# Nanobody substitutions against a Chloroflexota virulence factor domain-containing protein

The target was a virulence factor domain-containing protein from Chloroflexota.

Target sequence: MAEVRILYWKEVPSQVQARDGRNEFSVLLQERFQQGIDSIAMQDGSFGTDQYLDGWQWGDYKKIKGSADDVSKKLAKTIEENYPKNFTQLILKMNKDGTRNPLPGGTDHWIG

Starting nanobody, numbered sequentially along the chain: EVQLVESGGGLVQAGGSLRLSCVASGILNPGLPTAWYRQPPGNERDWVATIVRSYTMYADSVKGRFTVSRDNAKNTLYLQMNSLEPEDTATYYCWDLGYDIWGQGTLVTVSS

Modelled complex:
Amino acid sequence: MAEVRILYWKEVPSQVQARDGRNEFSVLLQERFQQGIDSIAMQDGSFGTDQYLDGWQWGDYKKIKGSADDVSKKLAKTIEENYPKNFTQLILKMNKDGTRNPLPGGTDHWIG
Amino acid sequence: EVQLVESGGGLVQAGGSLRLSCVASGILNPGLPTAWYRQPPGNERDWVATIVRSYTMYADSVKGRFTVSRDNAKNTLYLQMNSLEPEDTATYYCWDLGYDIWGQGTLVTVSS
Repeated sequence: MAEVRILYWKEVPSQVQARDGRNEFSVLLQERFQQGIDSIAMQDGSFGTDQYLDGWQWGDYKKIKGSADDVSKKLAKTIEENYPKNFTQLILKMNKDGTRNPLPGGTDHWIG
Repeated sequence: EVQLVESGGGLVQAGGSLRLSCVASGILNPGLPTAWYRQPPGNERDWVATIVRSYTMYADSVKGRFTVSRDNAKNTLYLQMNSLEPEDTATYYCWDLGYDIWGQGTLVTVSS
């Protein structure tokens, strides 16, 4: 059994980390995630403030069957394939509309 | 296991400068935040500065006096501290979000 968690900036995933006993694997998501985080932070007023740093949070570990290496790579690929290409625009629209949930898990329904 | 080791602390007179180093024993991901915090005697740990890729952020109390930088080839984070004040007296820690680890700290004492 491996334990896997996602590193978020507010609701946006950035990295997957998994462990199984002594082994630990970290998988950084595609660059578009960091680019989108930076764009959102610039437009929601977080950039250049404590809110940018405070927005980074690890989600809880979840137990998954498999090795840490396989589980981390599989979850990262699932996020990359399913997370909308235009997520920056979608999140910024939700921010203007007041429907944004800027916390870990707030967009997990996009992952699957 | 990756470790962070701070160095460069010491005693300095007000108005002086110090350069702190934080050396990682493994490769840090430049796409994730690495930061400096400080803990004044008898107080809580306060955020000082963060670097992620080319973006830098500073607490209001240190803006214009402190500069954070990174040398990726050396796995080293730096904090250049200028125009030091007695209120800057603290143990300075580096922290890396990707591994979720802290260094042991280096003491900076600023005398009037």

Every structure and binding outcome here was computed, and none came from measurement.

## Asp100→Trp

The starting nanobody had no reliable pose, so its CDR3 residue Asp100 had no assignable partner. Replacing it with tryptophan reduced predicted binding. The pose remained uncertain, offering no structural explanation, and the starting design stayed the current lead.

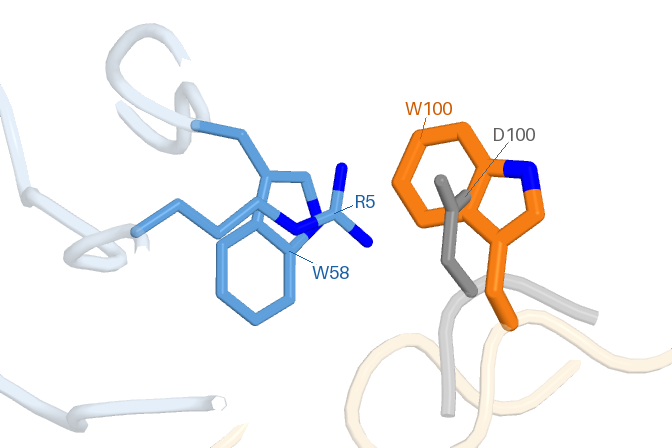
Asp100→Trp with target Arg5 and Trp58, showing the old side chain in gray, the new one in orange and target residues in blue. Each close-up shows one of several predicted models, with close polar atoms joined by dashes; the discussion ignores those that don't recur across predictions.

## Met57→Asn

Binder Met57, in CDR2, likewise had no defined contacts. Asparagine was predicted to weaken binding and left the docking unresolved. A shorter, polar side chain may have offered too little surface for packing.

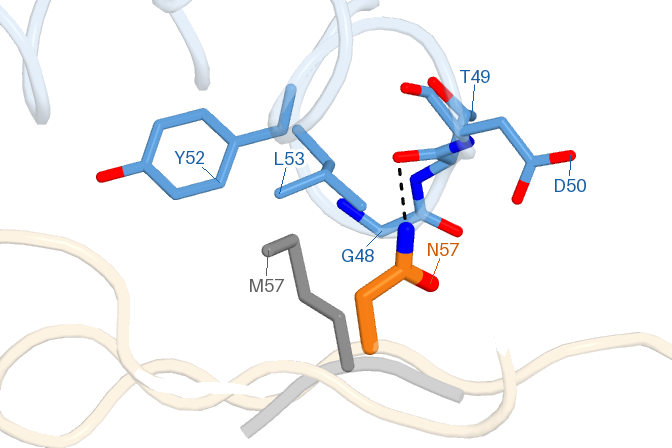
Met57→Asn with target Gly48, Thr49, Asp50, Tyr52 and Leu53.

## Tyr55→Asp

This variant exchanged the binder's CDR2 Tyr55, its partners still unknown, for aspartate. Predicted binding was reduced, again without a dependable pose. Either losing the ring or adding a charge could have been responsible.

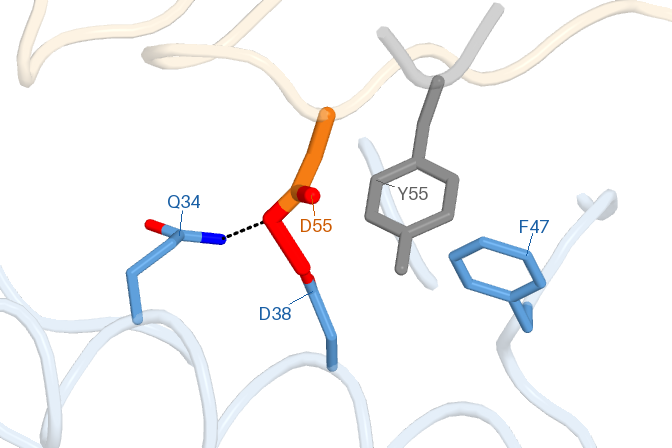
Tyr55→Asp with target Gln34, Asp38 and Phe47.

## Arg53→Glu

Glutamate reversed the charge of binder Arg53, another CDR2 residue without established contacts. The substitution was predicted to weaken binding. No clear pose emerged, although an added negative charge could plausibly be unwelcome on this acidic target.

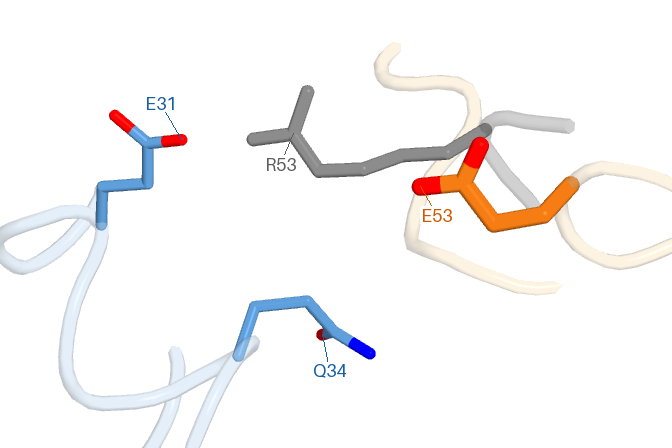
Arg53→Glu with target Glu31 and Gln34.

## Met57→Phe

Phenylalanine replaced binder Met57, still unplaced against the target. Predicted binding improved, and the variant became the current lead. The complex now had a credible pose, with Phe57 against target Leu53. A rigid hydrophobic ring probably suited this helical surface better than flexible methionine.

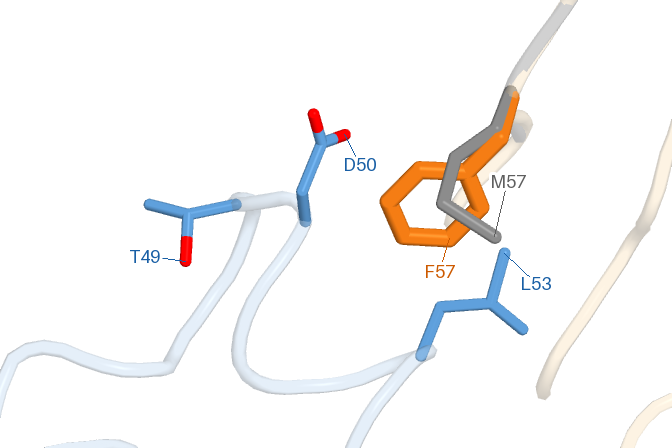
Met57→Phe with target Thr49, Asp50 and Leu53, the old binder laid onto the new pose.

## Asp100→Val

In the current lead, binder Asp100 formed a salt bridge with target Arg5. Changing it to valine reduced predicted binding. The pose became uncertain, suggesting that this version of the nanobody relied on the charge pair.

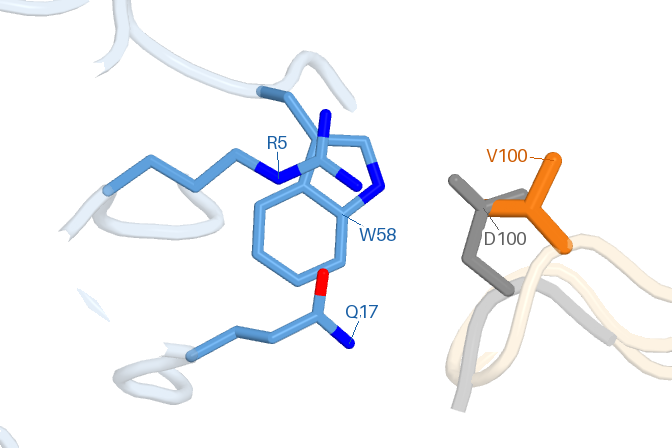
Asp100→Val with target Arg5, Gln17 and Trp58.

## Val52→Tyr

The binder's CDR2 Val52 rested against target Tyr52. A tyrosine in place of the valine was predicted to weaken binding. The variant could not be docked reliably, perhaps because the ring overfilled a space suited to a compact side chain.

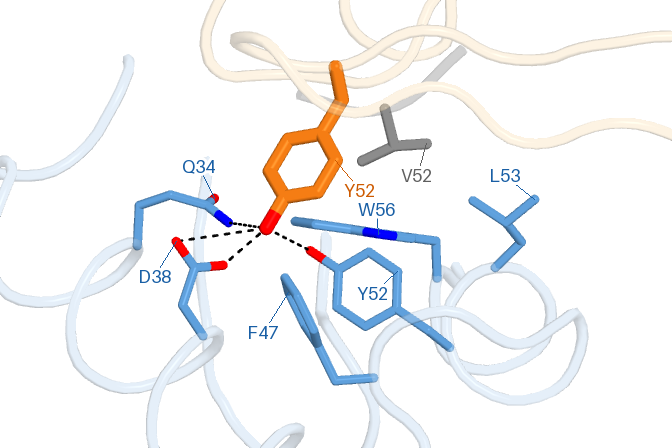
Val52→Tyr with target Gln34, Asp38, Phe47, Tyr52, Leu53 and Trp56.

## Tyr55→Ser

Serine replaced binder Tyr55, which lay against Phe47 in a target loop. Predicted binding was sharply reduced, and the pose was lost. Serine kept a hydroxyl but no ring, so this result, like the earlier aspartate, pointed to a need for aromatic packing.

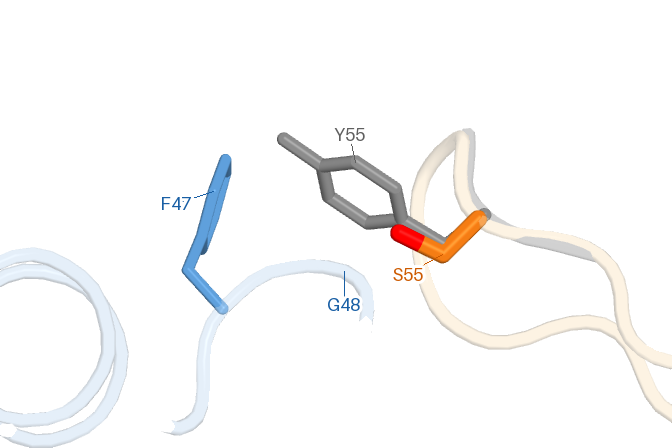
Tyr55→Ser with target Phe47 and Gly48, the variant laid onto the earlier design's pose.

## Phe57→Tyr

This substitution added a hydroxyl to binder Phe57, the ring touching target Leu53. Predicted binding was essentially unchanged, and the current lead kept phenylalanine. Tyr57 made the same contact, implying that the ring mattered and the hydroxyl added little.

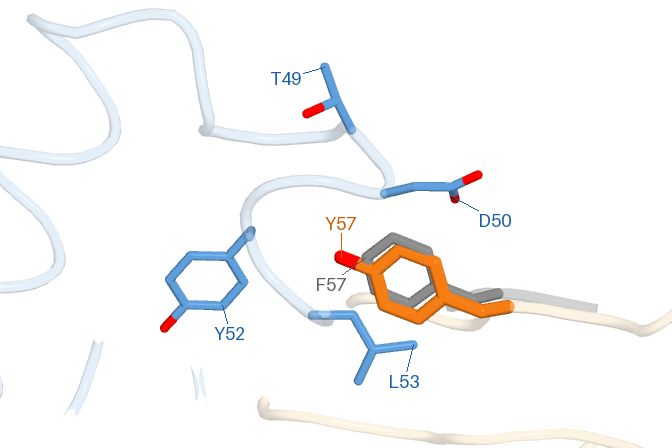
Phe57→Tyr with target Thr49, Asp50, Tyr52 and Leu53.

## Leu97→Ala

The binder's CDR3 Leu97, which packed against the target's strand residues Leu7 and Trp56, was shortened to alanine. Predicted binding stayed about level, so the variant was not adopted.

Ala97 made a backbone hydrogen bond to target Trp58. Binder Leu32 reached target Leu28, and binder Phe57 moved from target Leu53 to Phe47 and Gly48. These new contacts may have offset the lost leucine packing.

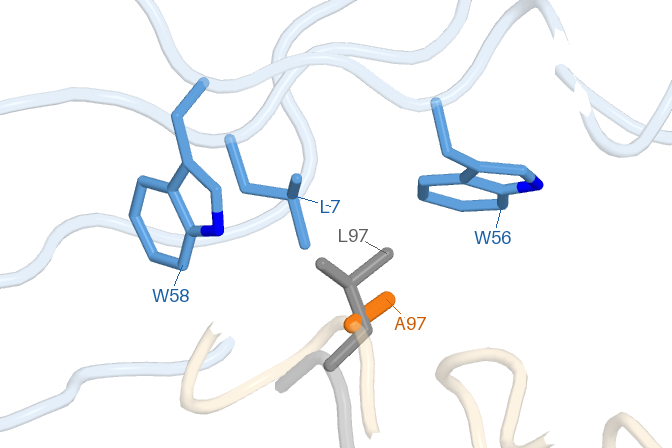
Leu97→Ala with target Leu7, Trp56 and Trp58.

## Gly31→Tyr and Leu97→Ala

The binder's CDR1 Gly31 grazed target Gln34, Tyr52 and Trp56, while its Leu97 contacted target Leu7 and Trp56. Changing them to tyrosine and alanine, respectively, reduced predicted binding and left no trustworthy pose. Since alanine alone had been neutral, the tyrosine was the likelier cause, through crowding or the loss of glycine's backbone freedom.

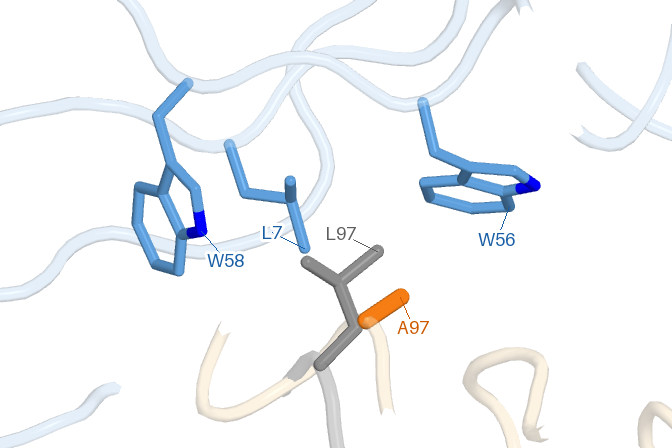
The Leu97→Ala substitution of this pair, with target Leu7, Trp56 and Trp58.

## Asp100→Asn

Asparagine replaced binder Asp100, the partner of target Arg5, keeping its shape but removing its charge. This was predicted to weaken binding. The docking again became unreliable, supporting the idea that the current lead needed the salt bridge.

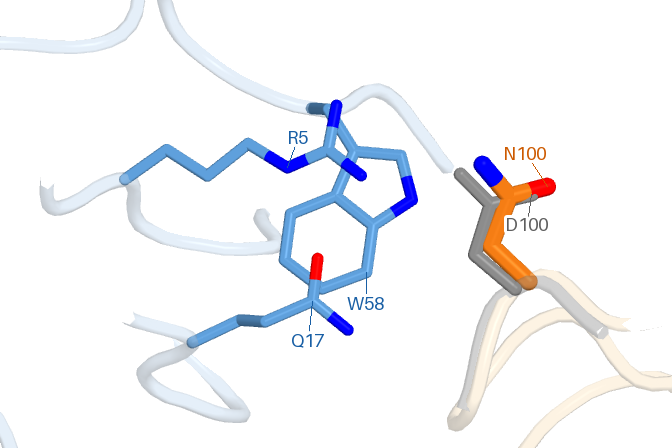
Asp100→Asn with target Arg5, Gln17 and Trp58.

## Thr56→Ile and Leu97→Ala

Isoleucine replaced the binder's CDR2 Thr56, which had no consistent target contact, and alanine replaced its Leu97, the partner of target Leu7 and Trp56. Predicted binding was improved, and both substitutions entered the current lead.

Ile56 found no stable partner either, and Ala97 only brushed target Leu7 and Trp58. Binder Leu32 gained contact with target Leu28, while framework residues Tyr37 and Trp47 met target Leu53 and Asp50, respectively. Binder Phe57 left target Leu53, and the bridge from binder Asp100 to target Arg5 disappeared. Alanine alone had been neutral, so isoleucine apparently contributed, alone or in combination, but its contacts did not show how.

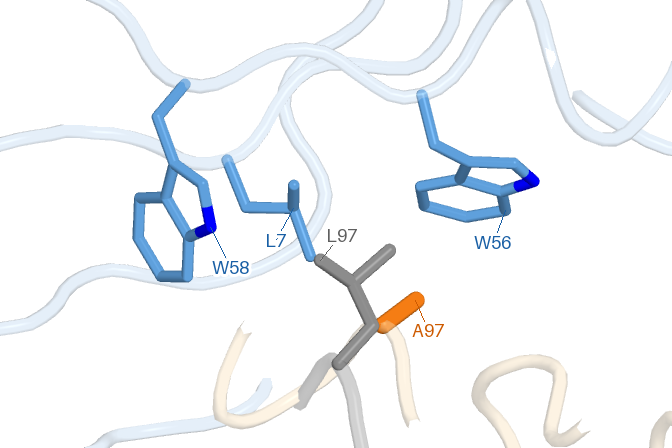
The Leu97→Ala substitution of this pair, with target Leu7, Trp56 and Trp58.

## Asp100→Val with Ile56 and Ala97 present

Binder Asp100 now lay against target Trp58, and valine was substituted again. Predicted binding improved greatly, making this variant the current lead.

Val100 kept the contact with target Trp58. Binder Val52 gained packing on target Phe47, and binder Trp95 on target Leu53 and Trp56, while binder Leu32 lost target Gln15. With no salt bridge left to sacrifice, a small hydrophobic side chain probably suited the tryptophan better than a carboxylate did. The same substitution had thus given opposite results in two backgrounds.

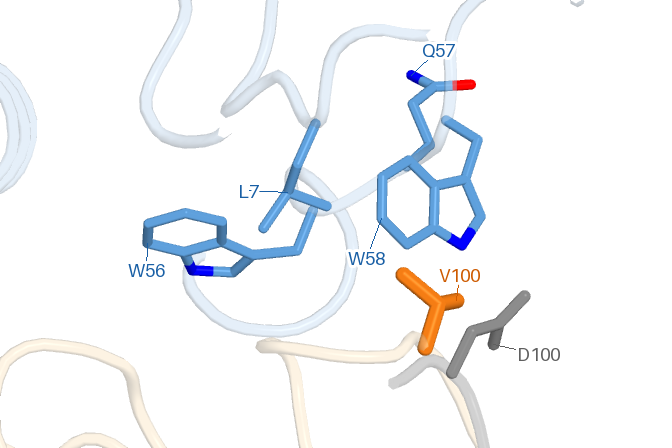
Asp100→Val with target Leu7, Trp56, Gln57 and Trp58.

## Pro33→Leu

The binder's CDR1 Pro33 nestled against target Tyr52, Leu53 and Trp56. Leucine here was predicted to weaken binding severely, and no convincing pose remained. Hydrophobicity alone seemed insufficient, as proline's compact ring may both fit the site and hold the loop in shape.

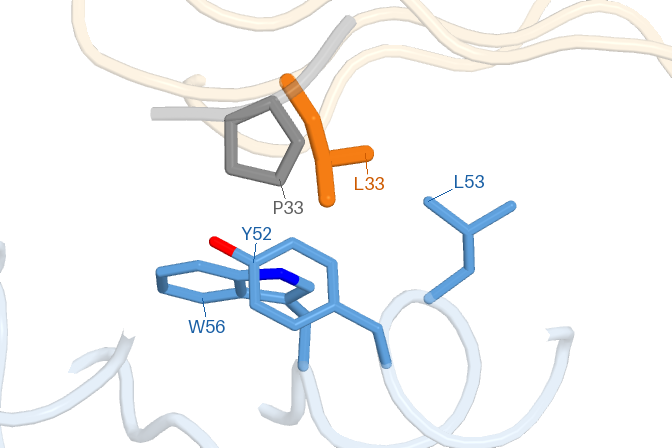
Pro33→Leu with target Tyr52, Leu53 and Trp56.

## Thr34→Ser and Val100→Asp

Serine replaced the binder's CDR1 Thr34, which had no regular target partner, and aspartate replaced its Val100, which touched target Trp58. Together they reduced predicted binding.

Ser34 also lacked a steady contact. Asp100 packed on target Arg5 and Trp58 and restored the salt bridge, but backbone hydrogen bonds from binder Gly98 to target Gln15 and from binder Tyr99 to target Trp58 were lost. The charge pair may have drawn CDR3 out of position, though serine's effect was not isolated.

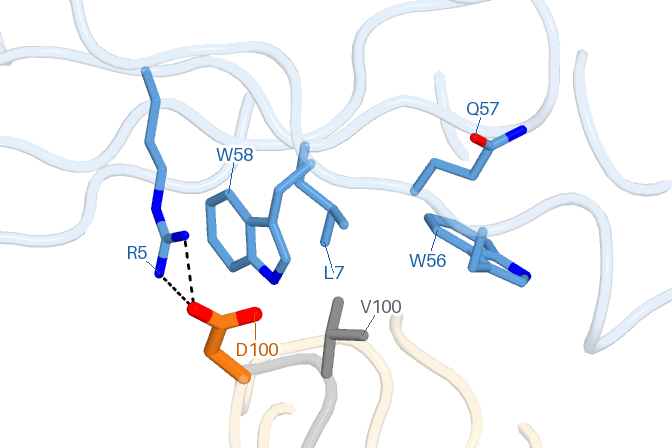
The Val100→Asp substitution of this pair, with target Arg5, Leu7, Trp56, Gln57 and Trp58.

## Ala97→Leu and Val100→Asp

Binder Ala97 and Val100, resting on target Trp56 and Trp58 respectively, reverted to leucine and aspartate. Predicted binding was greatly reduced.

Leu97 packed against target Leu7 and Trp56 and made a backbone hydrogen bond to target Trp58, while Asp100 only skimmed target Arg5 and Trp58. Binder Leu32 lost target Leu28, and binder Pro33 lost target Tyr52 and Leu53. The pair may have shifted the nanobody, gaining CDR3 contacts at the expense of CDR1.

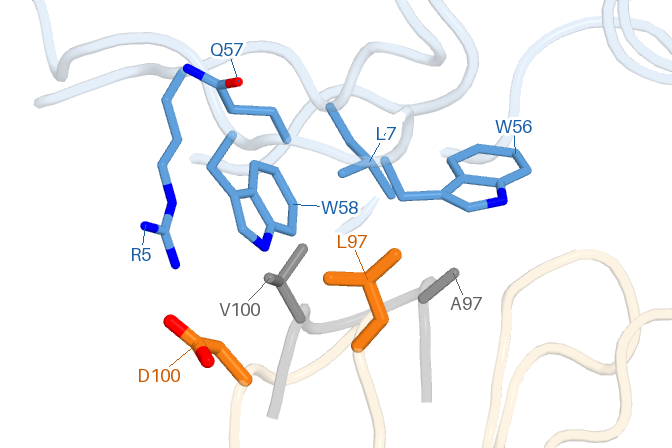
Ala97→Leu and Val100→Asp with target Arg5, Leu7, Trp56, Gln57 and Trp58.

## Pro33→Phe and Arg53→Asn

Phenylalanine replaced binder Pro33, which contacted target Tyr52, Leu53 and Trp56, and asparagine replaced binder Arg53, which formed a salt bridge with target Asp38. The combination was predicted to weaken binding drastically, and the pose was no longer defined. Crowding and the loss of a charge pair were both plausible, but their shares could not be separated.

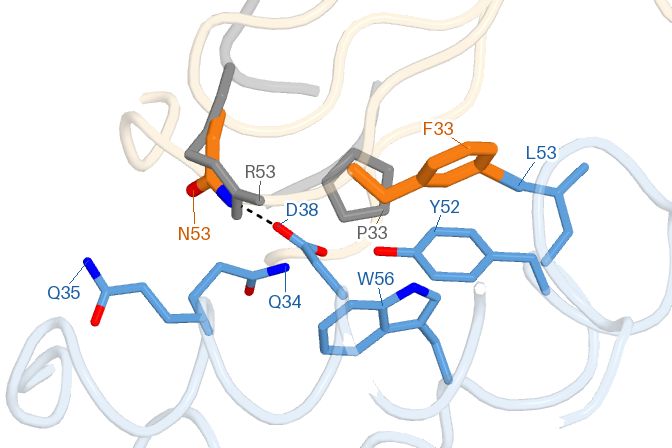
Pro33→Phe and Arg53→Asn with target Gln34, Gln35, Asp38, Tyr52, Leu53 and Trp56.

## Phe57→Lys

Binder Phe57, lying over target Phe47 and Gly48, was changed to lysine. Predicted binding fell steeply, and the current lead was retained.

Lys57 still touched target Phe47, but the interface rearranged. Binder Pro33 and Val52 gained target Gln34 while losing target Leu53 and Phe47, respectively. Binder Arg53 reached target Glu31, and binder Trp47 left target Asp50. A flexible, charged chain probably could not seat CDR2 as a ring did.

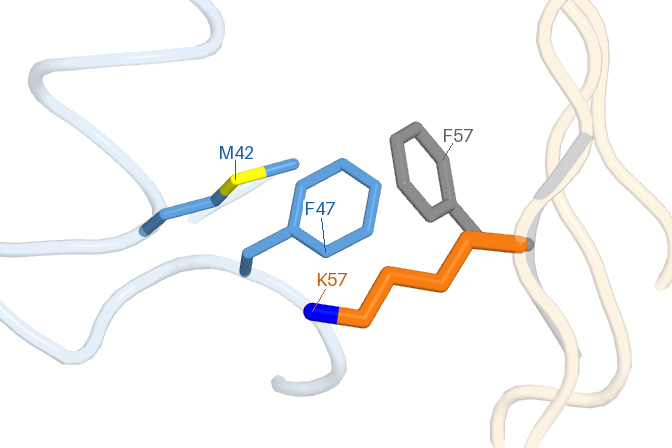
Phe57→Lys with target Met42 and Phe47, the old binder laid onto the new pose.

## The best design

The best design carried Thr56→Ile, Met57→Phe, Leu97→Ala and Asp100→Val. Its predicted binding was greatly improved over the start, and its interface was modelled with confidence.

Final nanobody: EVQLVESGGGLVQAGGSLRLSCVASGILNPGLPTAWYRQPPGNERDWVATIVRSYIFYADSVKGRFTVSRDNAKNTLYLQMNSLEPEDTATYYCWDAGYVIWGQGTLVTVSS

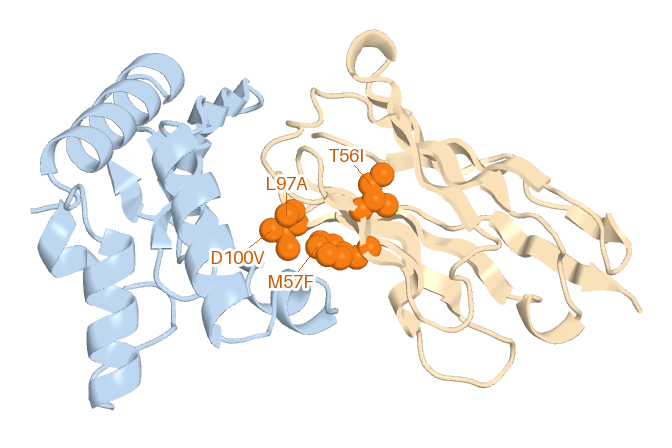
The whole final complex, with the target in pale blue, the binder in pale orange and side chains that differ from the start as orange spheres.

## What the target wants from a binder

The predictions favored hydrophobic coverage of target Tyr52, Leu53 and Trp56, centered on binder Pro33. Binder Leu32, Ala35, Tyr37 and Trp95 added to this packing, with Asn29 and Leu32 on target Leu28 and framework Trp47 on target Asp50. None of these supporting residues was varied.

Around target Phe47, the models preferred a compact binder Val52 and aromatic rings at binder positions 55 and 57, with Tyr55 also reaching target Met42. They favored keeping binder Arg53, whose positive charge paired with target Asp38.

Along the target's strands, the preferred CDR3 placed small nonpolar Ala97 and Val100 on target Trp56 and Trp58. Binder Gly98 and Tyr99 made backbone hydrogen bonds to target Gln15 and Trp58, respectively. Valine was favored only with binder Ile56 and Ala97 present, whereas the earlier lead, with its bridge to target Arg5, preferred aspartate.

The predictions argued against larger side chains at binder positions 33 and 52, and probably 31. They also disfavored serine or aspartate at 55, asparagine or lysine at 57, and an acid at 53. Restoring the salt bridge to target Arg5 brought no predicted benefit once the packing around binder Val100 had formed.